# Fitting a nanobody to a TfoX/Sxy family protein

The site on this TfoX/Sxy family protein from Flavobacterium frigidarium posed a problem of mixed chemistry. Methionines and aromatic rings lay among charged residues, so a nanobody had to cover greasy surface without stranding polar groups away from water.

Target sequence: MPYNELLSIRITTILLENNCSFKEKKMFGGITFMINDKMCIGAMQDVIMLRVLPEFYDALLEENDVRPMDFIGRITAGFVYIDAEGFKAERQLKRWVAHGLDFA

Starting nanobody: QVQLVESGGGLVQAGGSLRLSCAASGYTSNILATGWFRQAPGKEREGVAAMFSGDGSALYADSVKGRFTISRDKGKNTVYLQMDSLKPEDTATYYCAAKVLVSGRGFEKQWGQGTQVTVSS

Folding the sequences together gives this model.
């Protein structure tokens, strides 16, 4: 049961529904979706890696299933992790994909 | 896990330049980002610059924007920090670090040994 394959299919379906062009890149033991040559969303084994617009970053970090992915502090890092509980429902996953699309 | 080896530190006069290198080996496909931190005596270690391995986008601390440039060598898993217009306050031990996926649990920082940069007035 390769968890990231199923998750990547779910993300692909949503991107196609939005008429979005993308490229897939194998990274981090999963699939990363490149949109407009930017790494925007990744389907990892049990988390989503998501790039978000700066104005939403602090608010998203207040959510229970969202964790920071800062590296050199909070200076324009722009990445969060979404834990599995935060994308079980398709409504939830569509919301995360929308954030990644807004970033792109 | 990855191994990180820094080089390029040294002594330079204010206004001068240095280029630091960080060569990564091991499970480099698990690296999300590679970057530079620095620590001056009596201060906490601080982030300086980072580059994301996916799309090559760069982030900088405000204190070094416009003076430092992070770049990479596509074929060698090597990340560089070009440091221009150096000031005495840039004096520190500079550490390469990588944010690396560990056993599917998340990302952890892994560190190099550090290289000394000393900027004299």
């Amino acid at each position: 049961m390769p968890y990231n394959e199923l998750l990547s299919i779910r993300i692909t379906t949503i991107l196609l529904e939005n008429n979005c062009s993308f490229k897939e890149k194998k990274m981090f033991g999963g699939i990363t979706f490149m949109i407009n040559d930017k790494m925007c969303i990744g389907a990892m084994q049990d988390v989503i890696m998501l790039r978000v617009l700066p104005e939403f970053y602090d608010a998203l970090l207040e959510e229970n299933d969202v964790r920071p992915m800062d590296f050199i502090g909070r200076i324009t890092a722009g990445f969060v992790y979404i834990d599995a509980e935060g994308f079980k429902a398709e409504r939830q996953l569509k919301r995360w994909v929308a954030h990644g699309l807004d970033f792109a | 896990q990855v191994q990180l080896v820094e080089s390029g530190g040294g002594l330079v006069q204010a206004g001068g330049s240095l280029r630091l290198s960080c060569a990564a080996s091991g499970y480099t496909s698990n690296i999300l980002a590679t970057g530079w931190f620095r620590q001056a005596p009596g201060k906490e270690r601080e982030g300086v610059a980072a580059m994301f391995s996916g799309d090559g986008s760069a982030l900088y601390a405000d204190s070094v924007k416009g003076r430092f440039t992070i770049s990479r060598d596509k074929g060698k898993n090597t990340v560089y920090l070009q440091m221009d217009s150096l000031k005495p306050e840039d004096t520190a031990t500079y550490y390469c670090a990588a944010k690396v996926l560990v056993s599917g649990r998340g990302f952890e920082k892994q560190w190099g040994q550090g290289t000394q940069v000393t900027v004299s007035s």

Every structure and binding effect described here was computed rather than measured. Residues are numbered sequentially along each chain, not by an antibody scheme.

## L32T+S53D

The first mutant changed binder L32 in CDR1 and S53 in CDR2. Their contacts were unknown, because the starting design could not be placed reliably. The predicted hold on the target was about unchanged. The mutant also lacked a dependable pose, and the start remained the current lead.

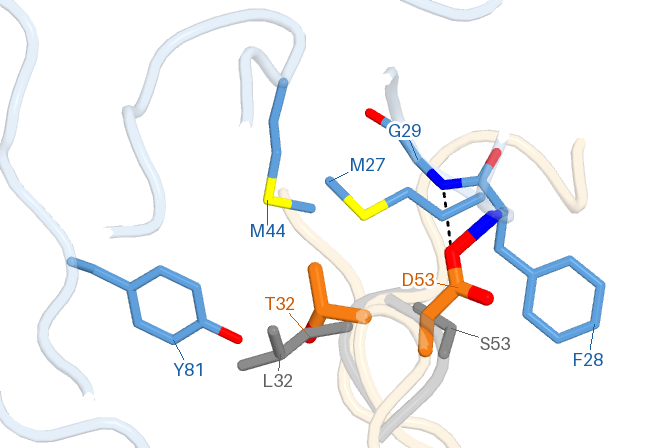
L32T+S53D near target M27, F28, M44 and Y81, with the old binder laid onto the new pose (old side chains gray, new ones orange, target residues blue). Only one of the repeated predictions is pictured each time, with dashes for its possible hydrogen bonds; the text goes by what most predictions agree on, which may be fewer bonds.

## A33Q+F52I

Binder A33 in CDR1 gained an amide and F52 in CDR2 lost its ring; neither had assignable contacts. The pair improved predicted binding and became the current lead.

A credible pose emerged. Binder Q33 lay against target M69 and F71 and hydrogen-bonded to Y81, while binder I52 met target T76 and F79. Glutamine plausibly suited a spot offering both nonpolar surface and a hydroxyl, although the two substitutions could not be credited separately.

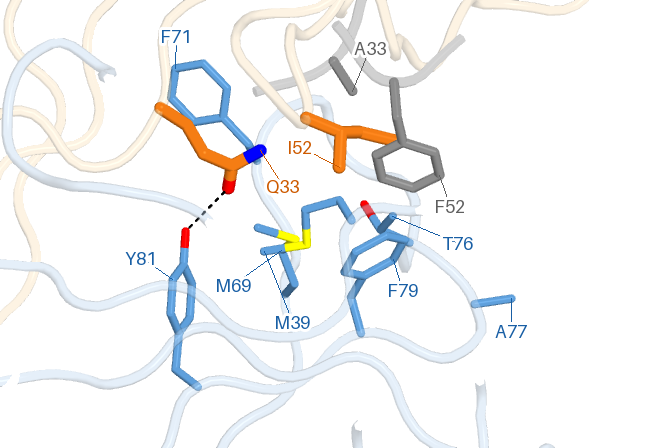
A33Q+F52I among target M69, F71, T76, F79 and Y81.

## I31S+L59T+A97W+F107E

Binder I31 had touched target F28 and made a backbone hydrogen bond with G29. Binder L59 had covered target I72 and R74, binder A97 had grazed target F71, and binder F107 had met target R67 and Y81. With these substitutions installed, the nanobody was a far inferior binder in the prediction. No reliable pose remained, perhaps because three hydrophobic contacts turned polar at once.

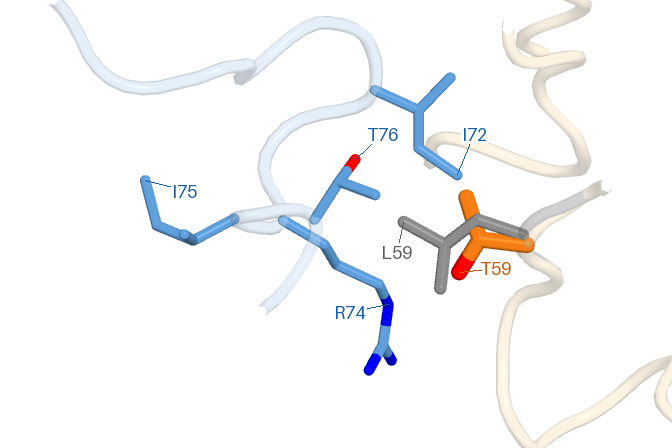
L59T laid onto the earlier pose, beside target I72 and R74.

## I31L+A98L

Leucine replaced binder I31, which rested on target F28, and binder A98, which brushed target F71. The current lead was predicted to remain the better binder. The mutant could not be placed with confidence, suggesting that shape mattered as well as hydrophobicity.

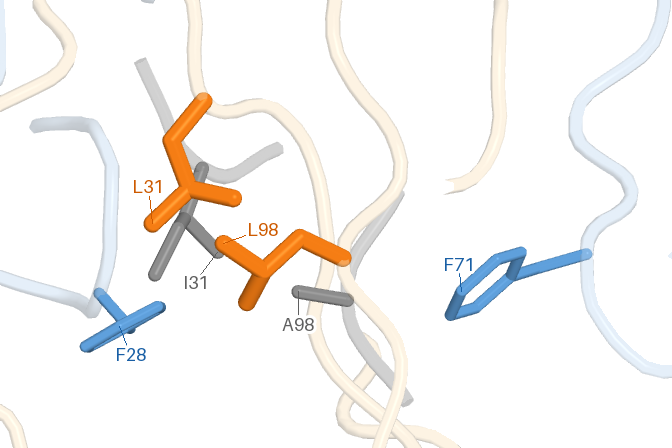
I31L+A98L with target F28 and F71.

## G35D+A50G+S53M+L59W

Binder G35 had skimmed target F71. In CDR2, A50 had contacted target I72, S53 target M39, and L59 target I72 and R74. Scoring suggested much poorer binding. The pose became uncertain; a carboxylate beside a phenyl ring or crowding by tryptophan may have contributed.

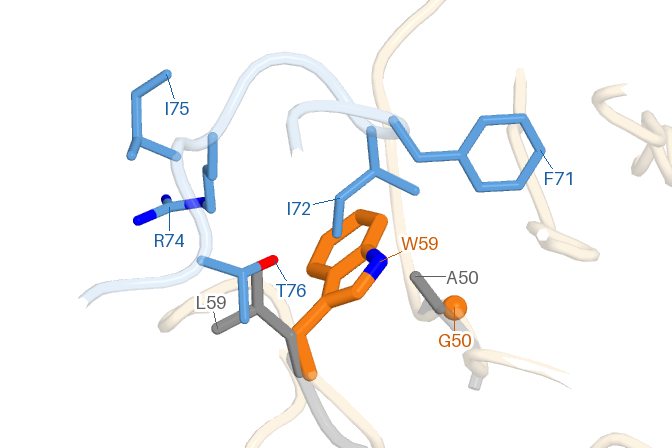
A50G+L59W laid onto the earlier pose, near target F71, I72 and R74.

## Q33F+K99R

Binder Q33 had engaged target M69, F71 and Y81, and binder K99 in CDR3 had leaned on the same F71. In the presence of this pair, modelled binding appeared greatly diminished, with no trustworthy pose. Phenylalanine could not supply glutamine's hydrogen bond, which was one possible cause.

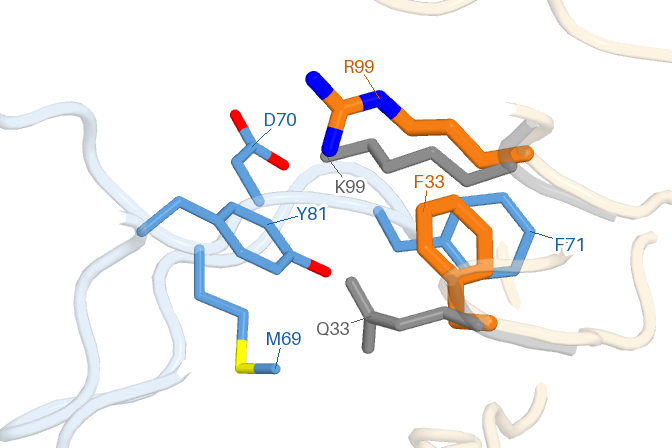
Q33F+K99R laid onto the earlier pose, by target M69, F71 and Y81.

## T28H+S29L+A98V+F107I

In CDR1, T28 had grazed target F28 and G29, and S29 had met target P2. In CDR3, A98 had brushed target F71, and F107 had covered target R67 and Y81. The predicted hold loosened sharply. Without a dependable pose, contacts could not explain the loss.

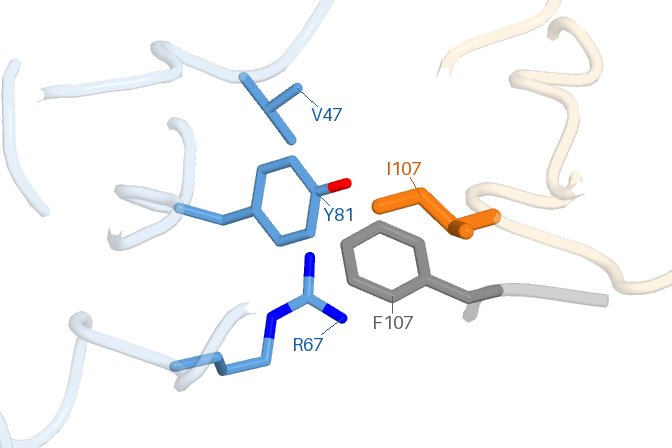
F107I beside target V47, R67 and Y81.

## T28P+S29H+L32H+L59V

Binder T28 and S29, near target F28 and P2 respectively, changed again. So did binder L32, set against target M44, V47 and Y81, and binder L59, on target I72 and R74. The combination weakened predicted binding.

The nanobody shifted. Its H32 hydrogen-bonded to target Y81, and its H29 took over the backbone bond to target G29, while binder I31 left target F28. The new contacts apparently did not repay those lost.

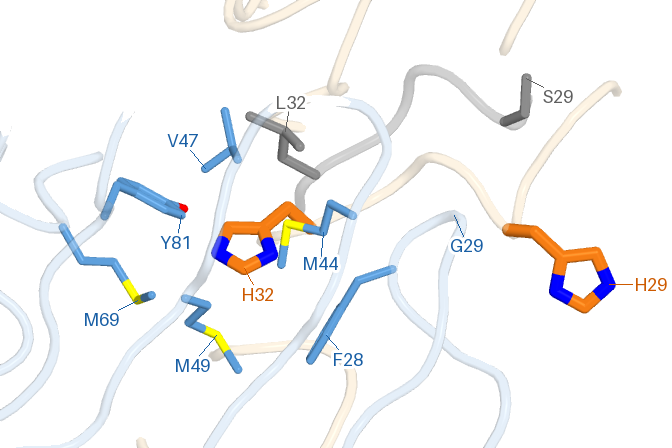
S29H+L32H with target F28, G29, M44, M69 and Y81.

## N30Q+T34M

In CDR1, N30 had lightly touched target Q45, and T34 had rested on target F28. With both substitutions installed, the mutant was computed to be a roughly equivalent binder and was not kept. Binder Q30 found no steady partner. Target F28 met binder M34 and M51 but lost binder A24, probably an even trade.

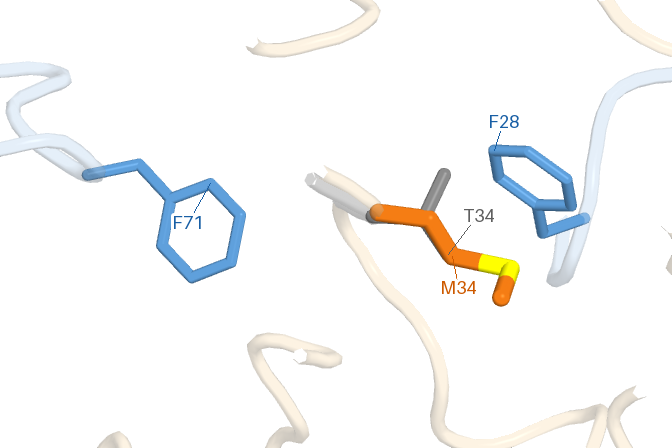
T34M near target F28 and F71.

## K99L

Binder K99 had lain against target F71. With leucine there, the current lead was outperformed in the prediction, and this mutant replaced it.

Binder L99 kept the contact, binder A97 closed in on the same ring, and binder F107 reached target V47. As a lone substitution, K99L earned the credit. Leucine probably offered the ring a hydrocarbon surface without the cost of pulling a charge out of water.

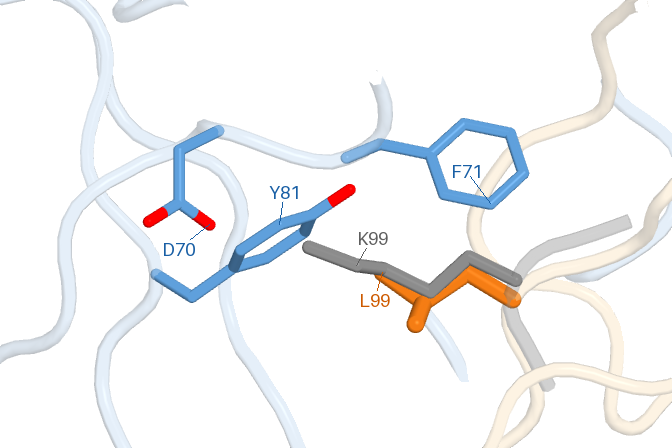
K99L beside target D70, F71 and Y81.

## L32F+G54V+L101D+G106R

Binder L32 had contacted target M44, V47 and Y81, and binder G54 had skimmed target K25 to M27 and T32. In CDR3, L101 had met target D46 and V47, and G106 had grazed target R67. Scoring suggested poorer binding.

The pose moved, bringing binder F32 and V54 onto target M39 and separating binder I31 from target F28 and G29. The added bulk may have forced this rearrangement.

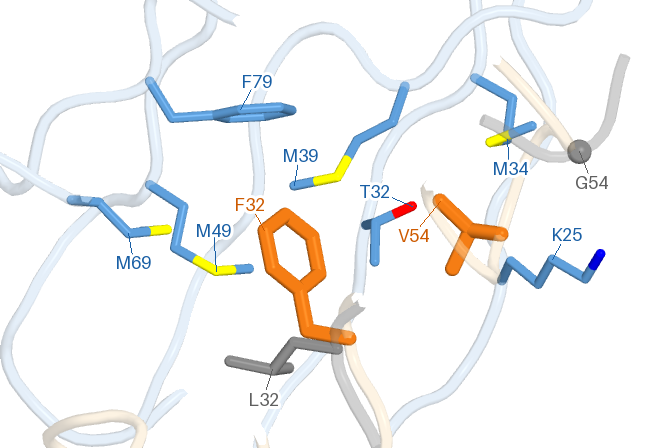
L32F+G54V near target K25, M39, M69 and F79, with the old binder laid onto the new pose.

## S57D

Binder S57 in CDR2 had no lasting target contact. In the presence of aspartate, modelled binding appeared essentially unaffected, and the current lead stood. Binder D57 found no partner either, so its charge presumably stayed in water.

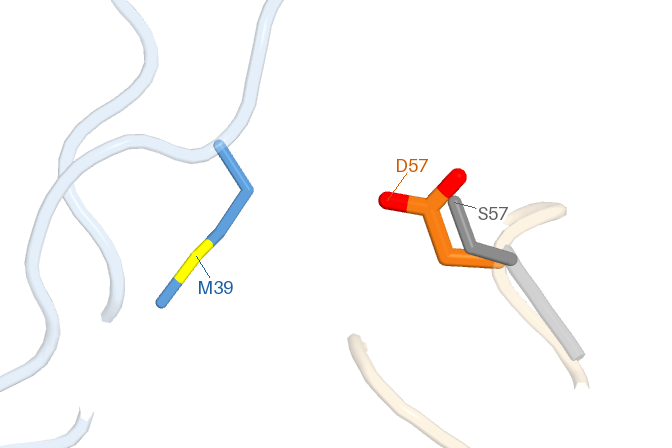
S57D with target M39.

## Q33A

Binder Q33, which touched target M69, F71 and Y81 and hydrogen-bonded to the last, reverted to alanine. The predicted hold loosened greatly.

Of those partners, alanine kept only F71. The pose shifted, and binder I31 lost target F28 and G29. This reversion isolated the value of glutamine, whose reach and hydrogen bond likely kept CDR1 in register.

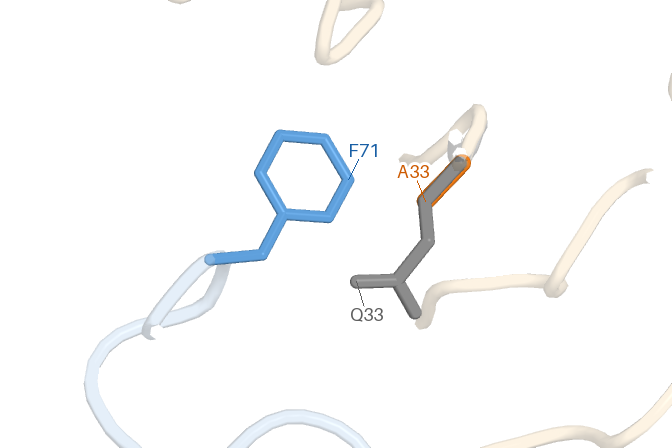
Q33A beside target F71, with the old binder laid onto the new pose.

## N30G+T34M+L101D+G106Y

In the current lead, N30 had hydrogen-bonded to target Q45, T34 had met target F28, L101 had covered target D46 and V47, and G106 had brushed target R67. The set improved predicted binding, and all four substitutions were carried forward.

Binder M34 and M51 now touched target F28, but binder G30 and Y106 made only glancing contacts, and binder D101 sat near the like-charged target D46. These contacts did not explain the gain, especially as T34M had brought none alongside N30Q.

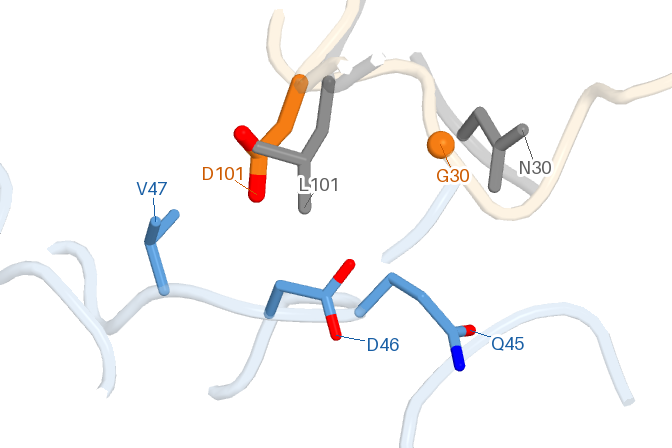
N30G+L101D with target Q45, D46 and V47.

## Q33A+D101L+R105Y+K109R

Binder Q33, bonded to target Y81, changed along with three CDR3 residues: D101 near target D46, R105 grazing target R67, and K109 on target F71. With these installed, the mutant was predicted to be a far inferior binder.

Binder R109 hydrogen-bonded to the backbone of target F71, and binder Y105 met target D46. However, binder A33 touched only target F71, and binder I31 lost its backbone bond. The resemblance to Q33A alone pointed to the missing glutamine.

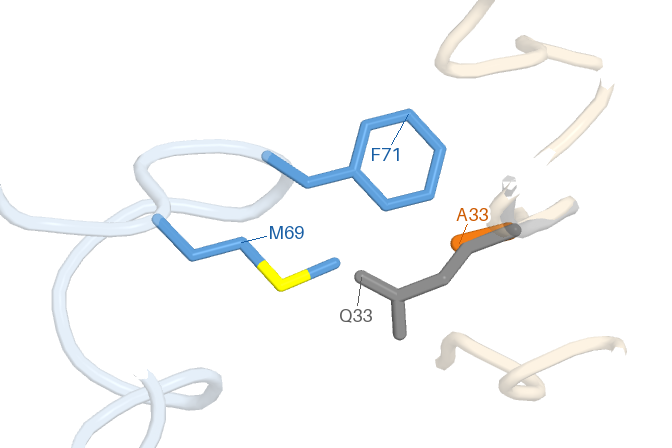
Q33A near target M69 and F71, with the old binder laid onto the new pose.

## Y106S+K109P

Binder Y106 had just reached target R67, and binder K109 had rested on target F71. The current lead was predicted to remain much the better binder. Binder S106 still grazed target R67, but binder P109 and A50 no longer pressed on target F71. Proline may have distorted the base of CDR3, though its effect was not isolated.

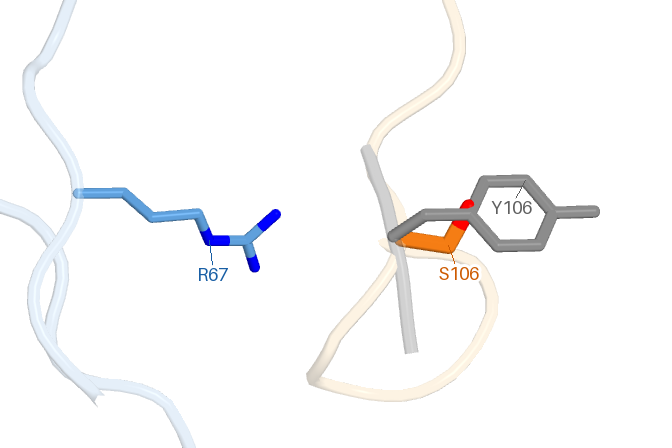
Y106S beside target R67.

## M34I+G54Y

Binder M34 had contacted target F28, and the backbone of binder G54 had hydrogen-bonded to target T32. Scoring suggested far poorer binding.

Binder Y54 kept that bond and spread across target M39, M49, M69 and F79. Meanwhile, binder I34 and M51 were off target F28, binder Q33 lost target M69, and binder I31 lost its backbone bond. The added contacts seemingly displaced more useful ones.

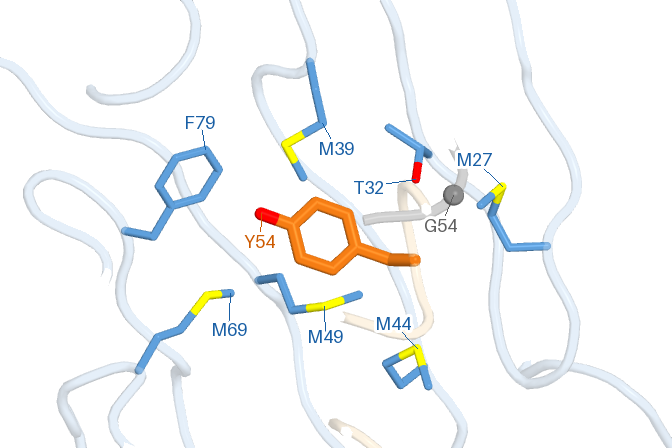
G54Y among target T32, M39, M49, M69 and F79, with the old binder laid onto the new pose.

## The resulting design

The best design carried N30G+A33Q+T34M+F52I+K99L+L101D+G106Y. It was predicted to bind far better than the start, with moderate confidence in its modelled interface.

Final sequence: QVQLVESGGGLVQAGGSLRLSCAASGYTSGILQMGWFRQAPGKEREGVAAMISGDGSALYADSVKGRFTISRDKGKNTVYLQMDSLKPEDTATYYCAALVDVSGRYFEKQWGQGTQVTVSS

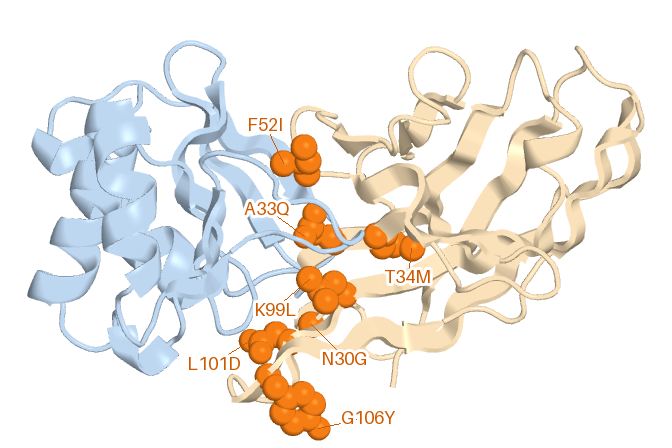
The final complex, with the target pale blue, the binder pale orange and side chains that differ from the start as orange spheres.

## What the target wanted

The predictions favored nonpolar cover for two target rings. F71 was surrounded by binder Q33, F37, A50, A97, L99 and K109, and F28 by binder I31, M34, M51, R72 and V79. The clearest preferences were glutamine at binder position 33, hydrogen-bonded to target Y81, and leucine over lysine at 99.

Less direct evidence favored aliphatic side chains at binder positions 31, 32, 52 and 59, phenylalanine at 107, and an intact backbone bond from binder I31 to target G29. The predictions argued against shortening binder Q33, and against combinations that made hydrophobic contacts polar, enlarged binder G54 or put proline at 109.